Student: Which surface of the target, a MYND-type domain-containing protein, does this 78-residue minibinder cover?

Target: MACCSVCKKSEPGVSLKRCAKCLSGSYCSRECQKNDWKHHKKVCGKGSSASPQATASSGSPPKGLDQPIPDPFTRLDNRKYLHNRPEKDVYRLLIDCYRLRVEDMYKLEGEMMEDSLYSGAEDGLAGFQEFIAKMSAKKGLLPSWWTPEKQTECEEFGMNSPEQNLKSATDKAGIIEHYGDSQFPMQLRMLGEAVYGKAPGGGDGTAMRKMLASMEAGGMDGMATTMFDASRFR

Starting binder: MSLSLEEKIKILAKNFSYKEESSNGITTLRFYEEDGSLVMEVIIEGDMVTFYFPENDVIFIIHKDDFKLMEEVIRFNI

The predicted pose of the binder on its target:
Amino acid sequence: MACCSVCKKSEPGVSLKRCAKCLSGSYCSRECQKNDWKHHKKVCGKGSSASPQATASSGSPPKGLDQPIPDPFTRLDNRKYLHNRPEKDVYRLLIDCYRLRVEDMYKLEGEMMEDSLYSGAEDGLAGFQEFIAKMSAKKGLLPSWWTPEKQTECEEFGMNSPEQNLKSATDKAGIIEHYGDSQFPMQLRMLGEAVYGKAPGGGDGTAMRKMLASMEAGGMDGMATTMFDASRFR
Amino acid sequence: MSLSLEEKIKILAKNFSYKEESSNGITTLRFYEEDGSLVMEVIIEGDMVTFYFPENDVIFIIHKDDFKLMEEVIRFNI
């Protein structure tokens, strides 16, 4: 007889739902699911024993994108992060930005965003539609080719993509692994800030974004660097 | 009552447990997830504060008076 992974109550006394991402763990309530997620998220969706695959080396994109962009933090500061990209790369970034934001709100604030997998929705589609509506209200964030038809294509992509899937969650580690870039969580979090008007947990990233964009303009960083000395910009 | 730099950092990382040590003028804060994984290490030495985020392997070095930047770095890297 199946029972809640947290409180151990069983059917028929309670109605059980499974984790939408990996279909393990059974929960009688949103509260129990929230409490277990702290432990479950570290293994959920992390089947990472894939064999090494050679990546194309001659000017090939980073992992996860068909076409790399230069100067991502400059583009974020100019609200052009999603511009001049292949349509599918825009779809990937939008879905992962939304999925990461949902995880970050839980991790930093304990908030299960409305209409998200974390609040018990069967998939992330409704929450993603709300995310796009917010982005559309911010002039210039979406590329000029964005239309209701393209939004439908993006949603279908997210419902069927093995990698950017609205039926499963992601986290910071998943973003790093997928894109092969230590800076990618910062990029997606800054895009999310532009959409929601604030960082997860509050505040804004203006000083950090402008510092990083300045380093890109000086030719010092933005590639493989993992160290940022902000003391030089006082 | 004004909060110390260490107290402000602990508030920003309130969902993580921490260990603090101080020796020879250096204060180190280490923040952990429930499974024991290190999430953030903060080293306060002199006028400089160093933030290390092991998961994305990123380091920031920030002057002690620039708390706004520290807050942003924590929120976008933790």
């Amino acid at each position: 007889m199946a029972c809640c992974s947290v409180c151990k109550k069983s059917e028929p006394g309670v109605s059980l739902k499974r984790c939408a991402k990996c279909l393990s763990g059974s929960y009688c309530s949103r509260e129990c699911q929230k409490n277990d997620w702290k432990h479950h998220k570290k293994v959920c969706g992390k089947g990472s024993s894939a064999s090494p695959q050679a990546t194309a080396s001659s000017g090939s994109p980073p992992k996860g994108l068909d076409q790399p962009i230069p100067d991502p933090f400059t583009r974020l500061d100019n609200r052009k992060y999603l511009h001049n990209r292949p349509e599918k790369d825009v779809y990937r970034l939008l879905i992962d930005c939304y999925r990461l934001r949902v995880e970050d709100m839980y991790k930093l604030e304990g908030e299960m965003m409305e209409d998200s997998l974390y609040s018990g929705a069967e998939d992330g589609l409704a929450g993603f539609q709300e995310f796009i509506a917010k982005m559309s209200a911010k002039k210039g964030l979406l590329p000029s080719w964005w239309t209701p038809e393209k939004q439908t294509e993006c949603e279908e992509f997210g419902m069927n993509s093995p990698e950017q899937n609205l039926k499963s969650a992601t986290d910071k580690a998943g973003i790093i692994e997928h894109y092969g870039d230590s800076q990618f969580p910062m990029q997606l979090r800054m895009l999310g800030e532009a959409v929601y008007g604030k960082a997860p947990g509050g505040g804004d990233g203006t000083a950090m974004r402008k510092m990083l964009a300045s380093m890109e303009a000086g030719g010092m960083d933005g590639m493989a660097t993992t160290m940022f000395d902000a003391s030089r910009f006082r | 009552m004004s909060l110390s730099l260490e107290e402000k950092i602990k508030i920003l990382a309130k969902n993580f447990s921490y260990k603090e040590e101080s020796s020879n003028g250096i204060t180190t804060l280490r923040f952990y997830e429930e499974d024991g994984s290190l999430v953030m290490e903060v080293i306060i030495e002199g006028d400089m504060v160093t933030f290390y985020f092991p998961e994305n392997d990123v380091i920031f070095i920030i002057h002690k008076d620039d708390f706004k930047l520290m807050e942003e770095v924590i929120r976008f890297n933790i």

Tutor: It covers several helices, a glycine-rich loop and a strand near the target's C-terminus. Every structure here, like every gain, loss or tie, is a computed estimate rather than a measurement.

Student: Binder E55 touches target A173 and salt-bridges K172, while binder L69 rests on target A207 and M208. How would affinity compare with E55→L/L69→M?

Tutor: It is predicted to be higher, so this mutant becomes the reference, the design that further replacements build on. L55 keeps both neighbours without the salt bridge, and M69 also reaches target M211 and T225. Wider nonpolar contact may help, though either replacement could be responsible.

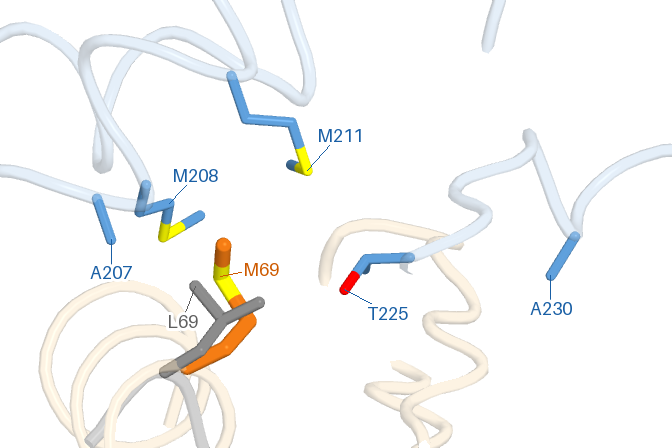
L69→M, with the old side chain gray, the new one orange, and target residues including M208, M211 and T225 blue. The close-ups each come from a single predicted structure, whose polar contacts are dashed; the description keeps to bonds found in a majority of the models.

Student: Binder N15 contacts target K107 and L108, binder F53 grazes target K172, and binder N56 hydrogen-bonds target K172 and S182. What happens with N15→K/F53→M/N56→W?

Tutor: Predicted binding gets much weaker. No reliable placement emerges, so crowding by tryptophan at a small polar site is only a guess.

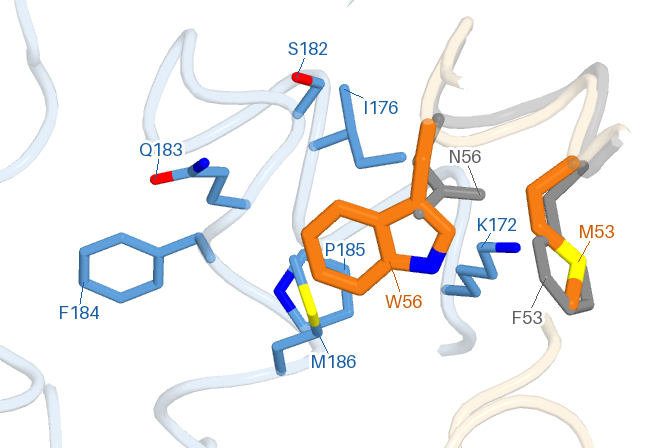
N56→W/F53→M laid onto the reference pose, near target K172, I176 and S182.

Student: Binder Y52 touches target A230, and binder E72 hydrogen-bonds the backbone of target A207 and M208. Is Y52→W/E72→Y a gain or a loss?

Tutor: A large predicted loss. W52 moves to target R234, and Y72 bonds to target D204's backbone instead. Losing the original bonds may matter, as may losing binder K68's salt bridge to D204.

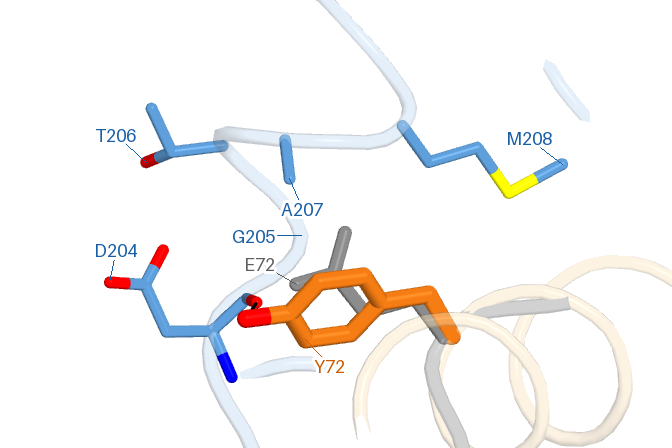
E72→Y beside target D204, A207 and M208.

Student: Binder I59 pairs backbones with target F228 and touches A230. Imagine replacing it along with Y52 and F53, as Y52→D/F53→L/I59→R. How would affinity compare?

Tutor: Computed affinity is comparable, and the reference stays. The binder shifts and D52 and L53 make no lasting contact, but R59 pairs with target T226 and F228. Strand pairing uses the backbone, which may explain the tolerance.

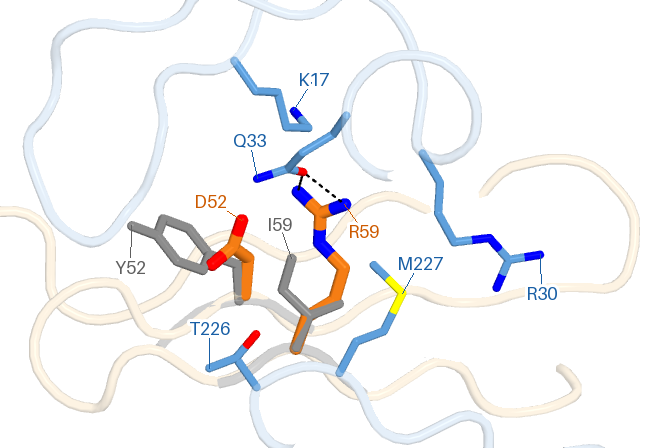
I59→R/Y52→D with target T226 and M227, the old binder laid onto the new pose.

Student: Binder F60 lies against target M208, M211 and M227, and binder R75 hydrogen-bonds the target backbone from P200 to G202. What happens with I59→D/F60→K/R75→K?

Tutor: Modelled binding weakens sharply, leaving no dependable pose. Putting a charge among methionines is a plausible cost, but the replacements cannot be separated.

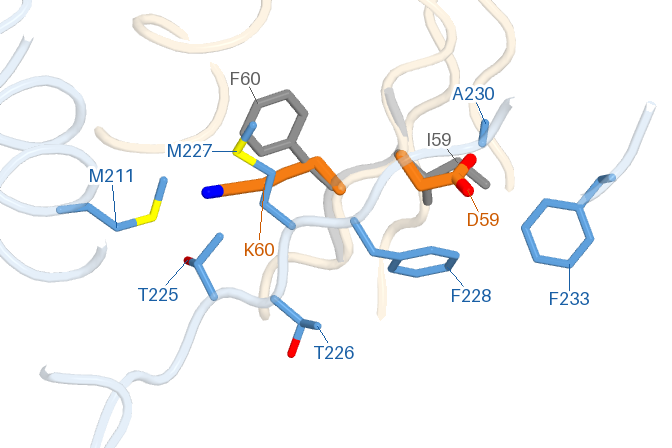
I59→D/F60→K laid onto the reference pose, near target M211, M227 and F228.

Student: Binder E34 has no regular partner. Is E34→D/F60→Q, again removing that ring from the methionines, a gain or a loss?

Tutor: A heavy loss, as computed. D34 stays free, Q60 touches target F228 instead of the methionines, and binder D57 loses its backbone pairing with target A230. An amide probably suits that greasy patch poorly.

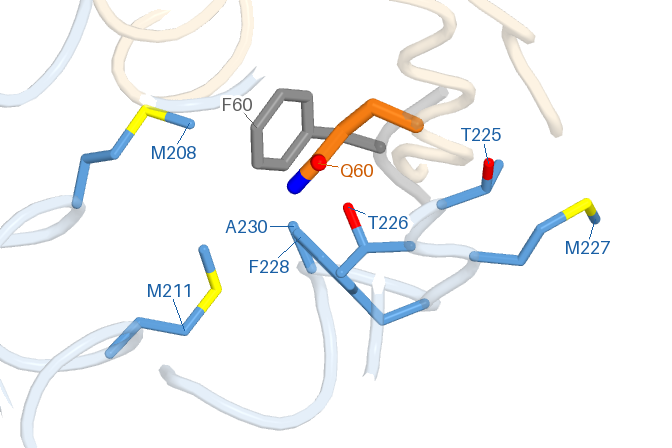
F60→Q among target M208, M211, M227 and F228.

Student: Binder E72 sits near the like-charged target D204, while binder I78 touches target L108 and bonds through its backbone to R189. How would E72→Q/I78→R compare?

Tutor: Higher affinity is expected, and this becomes the reference. Q72 bonds to the backbone of target D204, A207 and M208. R78 keeps target L108, salt-bridges E109 and hydrogen-bonds K172 and P200. Better charge matching at either site could outweigh the salt bridges lost by binder K14 and K68.

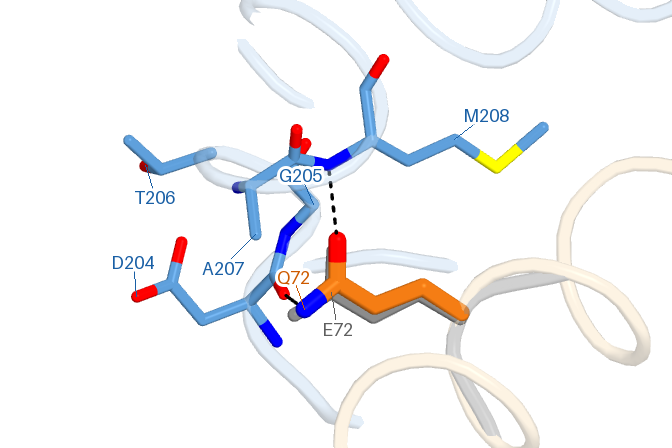
E72→Q with target D204 to M208, the old binder laid onto the new pose.

Student: Binder N15 bonds to the backbone of target K107 and L108, binder D57 bonds to target S182 and salt-bridges R234, and binder I62 touches target T225. What happens with N15→A/D57→K/I62→V?

Tutor: Predicted binding improves, and all three carry forward. A15 touches target L108, K57 keeps the pairing with target A230 but loses R234, and V62 only brushes target T225. Binder K14 regains its salt bridge to target E109; otherwise the contacts hardly explain the gain.

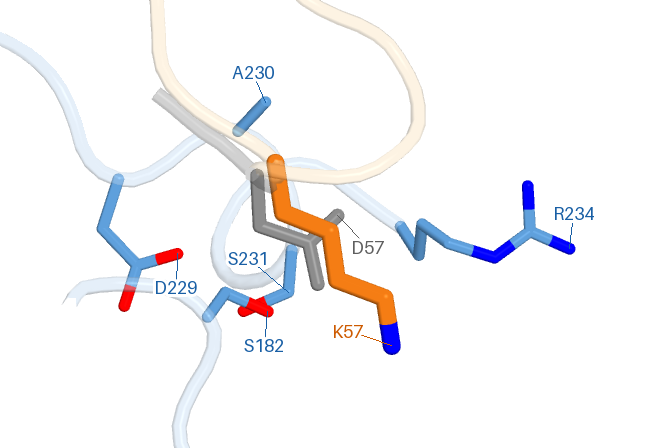
D57→K beside target S182, A230 and R234.

Student: Binder V73 grazes target M208, while binder F76 nestles among target R189, M190, E193, A199, G205 and M208. Is V73→L/F76→V a gain or a loss?

Tutor: A large modelled loss, with a different pose. L73 still grazes M208, and V76 retains only that neighbour. Valine is probably too small for the ring's pocket.

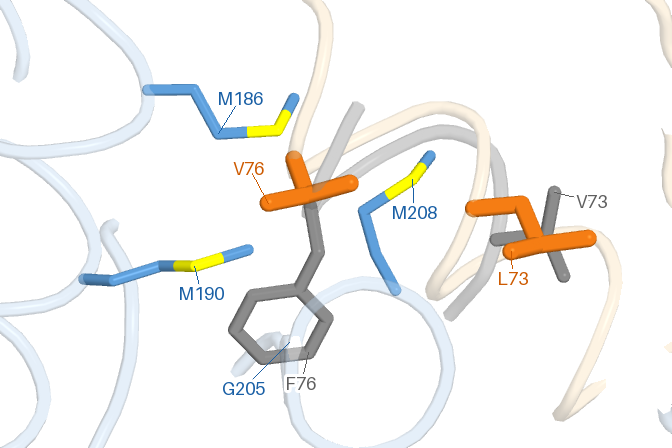
V73→L/F76→V with target M190, G205 and M208, the old binder laid onto the new pose.

Student: Binder K57 pairs with target A230, binder M69 touches target A207, M208 and T225, and binder R75 holds the target's glycine-rich loop and E109. How would K57→N/M69→I/R75→K compare?

Tutor: Predicted affinity is lower than the reference's. The pose shifts, N57 loses the pairing, I69 keeps only A207, and K75 keeps only bonds to target G201 and G202. Any of these losses could contribute.

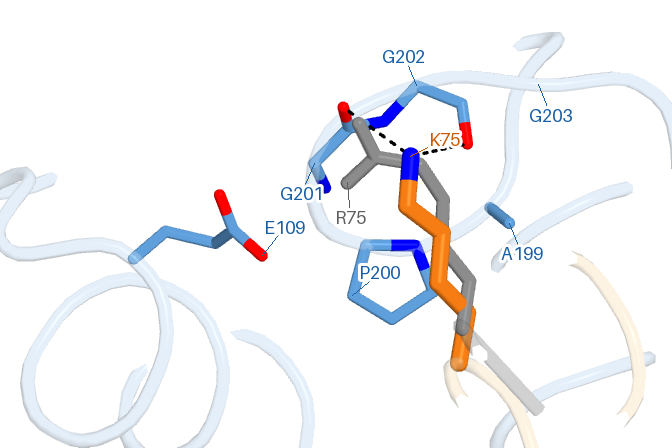
R75→K beside target E109 and A199 to G203.

Student: Binder A15 rests on target L108. What happens if we combine its replacement with that lysine, as A15→L/R75→K?

Tutor: Computed binding gets weaker. The binder shifts, L15 scarcely reaches L108, and K75 again loses target E109 and P200. The repeat suggests that arginine's broad, branched tip makes bonds lysine cannot, though R75→K is not isolated.

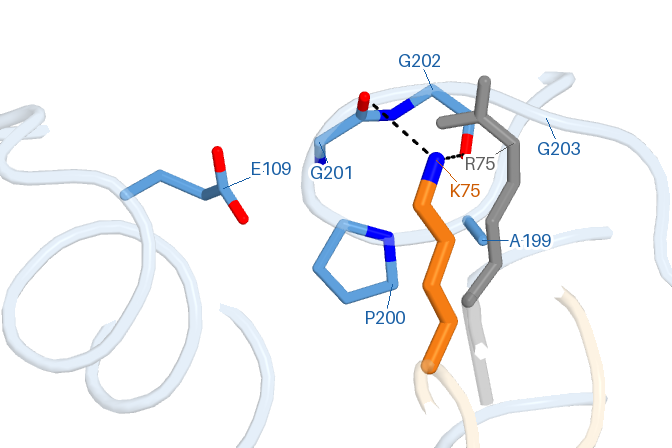
R75→K with target E109, P200, G201 and G202.

Student: Back to the binder's unengaged E34 and methionine-facing F60: is E34→D/F60→L a gain or a loss?

Tutor: Seemingly neither; the prediction is a wash, so the reference stands. D34 touches target K42, and L60 keeps target M227. Since E34→D also accompanies the glutamine mutant, the contrast suggests that position 60 needs hydrophobicity more than a ring.

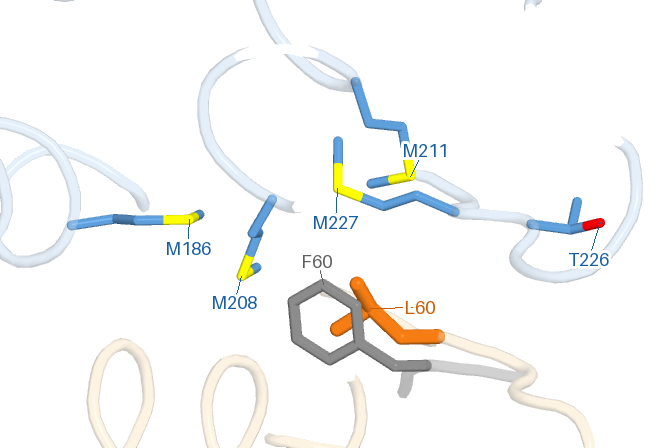
F60→L among target M208, M211 and M227.

Student: Binder D35 has no stable contact, binder N56 hydrogen-bonds target K172, and binder E71 skims target G203. How would D35→Q/N56→Y/E71→D compare?

Tutor: Far lower affinity is predicted, with no trustworthy pose. Both mutants with an aromatic at 56 fare badly, suggesting limited room, although each carries other replacements.

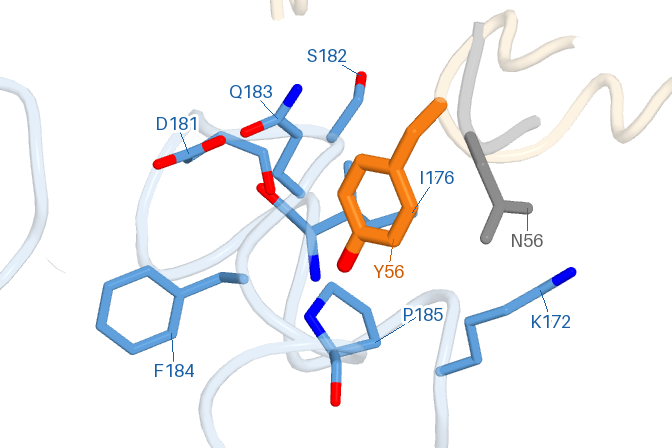
N56→Y laid onto the reference pose, near target K172, I176 and S182.

Student: Binder F16 touches target L108, binder N77 touches target M186, and binder R78 salt-bridges target E109. What happens with F16→I/N77→D/R78→E?

Tutor: Binding is expected to fall steeply, and the placement is too uncertain to read contacts. An acidic tail might be repelled by E109, but F16→I could matter too.

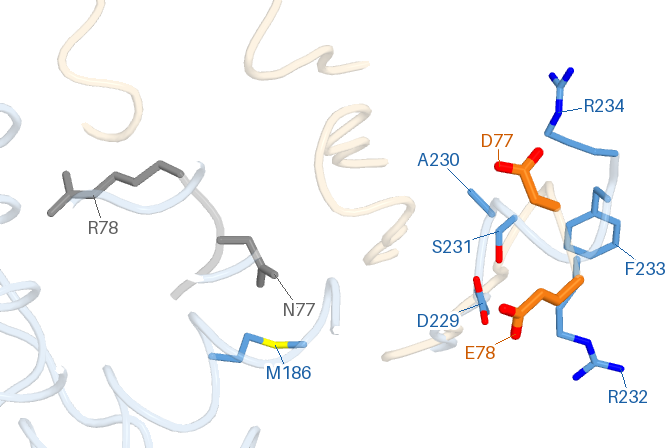
N77→D/R78→E laid onto the reference pose, with target M186 and D229 to R234.

Student: Binder V58 touches target M227, and binder Q72 bonds to the backbone of target D204 and M208. Is E34→D/V58→A/Q72→E a gain or a loss?

Tutor: A computed wash, so nothing carries forward. A58 makes only glancing contacts and E72 sits near D204's charge again, but binder D34 and K68 salt-bridge target K41 and D204, respectively. These effects may cancel, or neutrality at 72 may matter little.

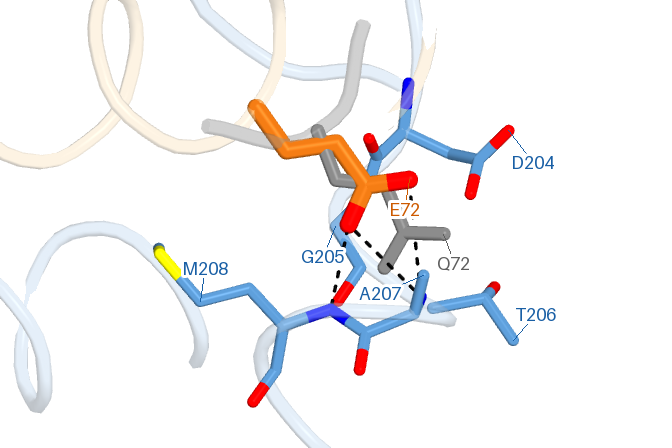
Q72→E beside target D204, A207 and M208.

Student: Binder K57 lies against target S182 and S231 and pairs with A230, while binder E34 remains free. How would E34→S/K57→E compare?

Tutor: Modelled affinity is roughly unchanged, and the reference holds. S34 stays free, while E57 keeps the pairing and salt-bridges target R234. Charge at 57 appears to count for little.

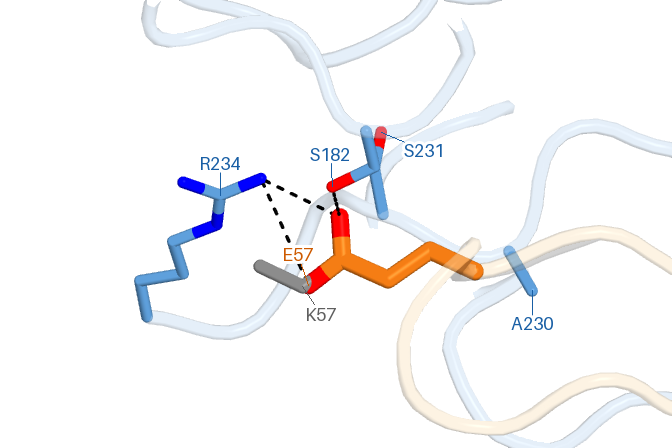
K57→E with target S182, A230 and R234, the old binder laid onto the new pose.

Student: What happens with D35→E/K57→R, changing the binder's unpartnered D35 and that same lysine?

Tutor: Nothing really; predicted binding stays about level. E35 finds no lasting partner, and R57 reproduces lysine's contacts, again suggesting that backbone pairing matters more than the side chain.

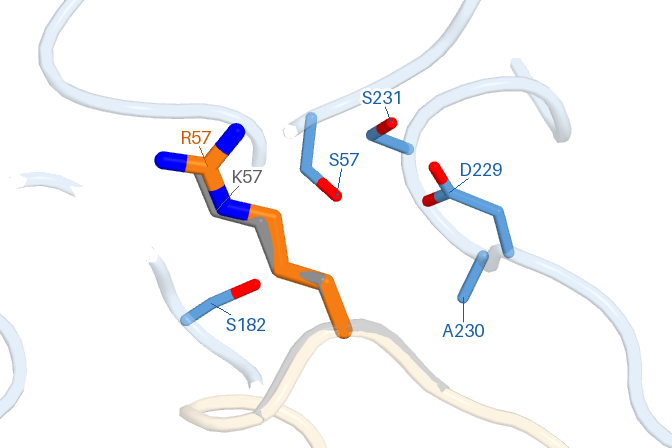
K57→R with target S182, A230 and S231, the old binder laid onto the new pose.

Student: Which design is best overall?

Tutor: The reference carrying N15→A/E55→L/D57→K/I62→V/L69→M/E72→Q/I78→R, predicted to bind far better than the start.

Its sequence: MSLSLEEKIKILAKAFSYKEESSNGITTLRFYEEDGSLVMEVIIEGDMVTFYFPLNKVIFIVHKDDFKMMEQVIRFNR

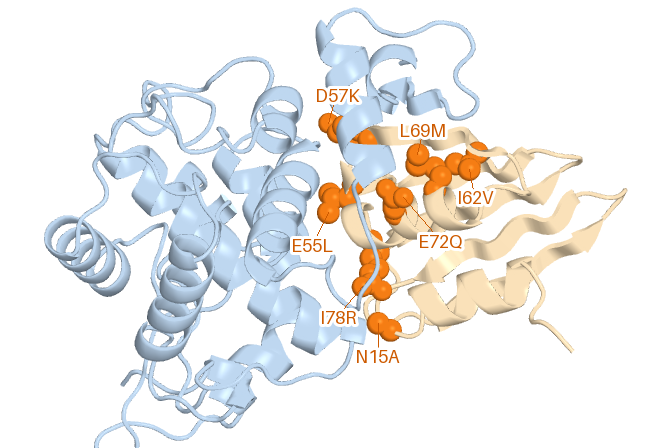
The whole final complex, with the target pale blue, the binder pale orange and the replaced side chains as orange spheres.

Student: What does this target want from a binder?

Tutor: The predictions favor a binder strand whose positions 57, 59 and 61 pair with the backbone of target A230, F228 and T226, with either charge tolerated at 57. They favor hydrophobic side chains against the target's methionines: phenylalanine or leucine at binder 60, methionine at 69 and a pocket-filling phenylalanine at 76.

They also favor arginines at binder 75 and 78, facing target E109 and the glycine-rich loop, glutamine or glutamate at binder 72 to bond with the backbone near target M208, and a compact asparagine at binder 56 beside target K172. Because the replacements come in groups, these preferences are inferences, as are the things to avoid in the binder: aromatics at 56 or 72, polar or charged residues at 60, lysine at 75, a small residue at 76 and an acidic C-terminus.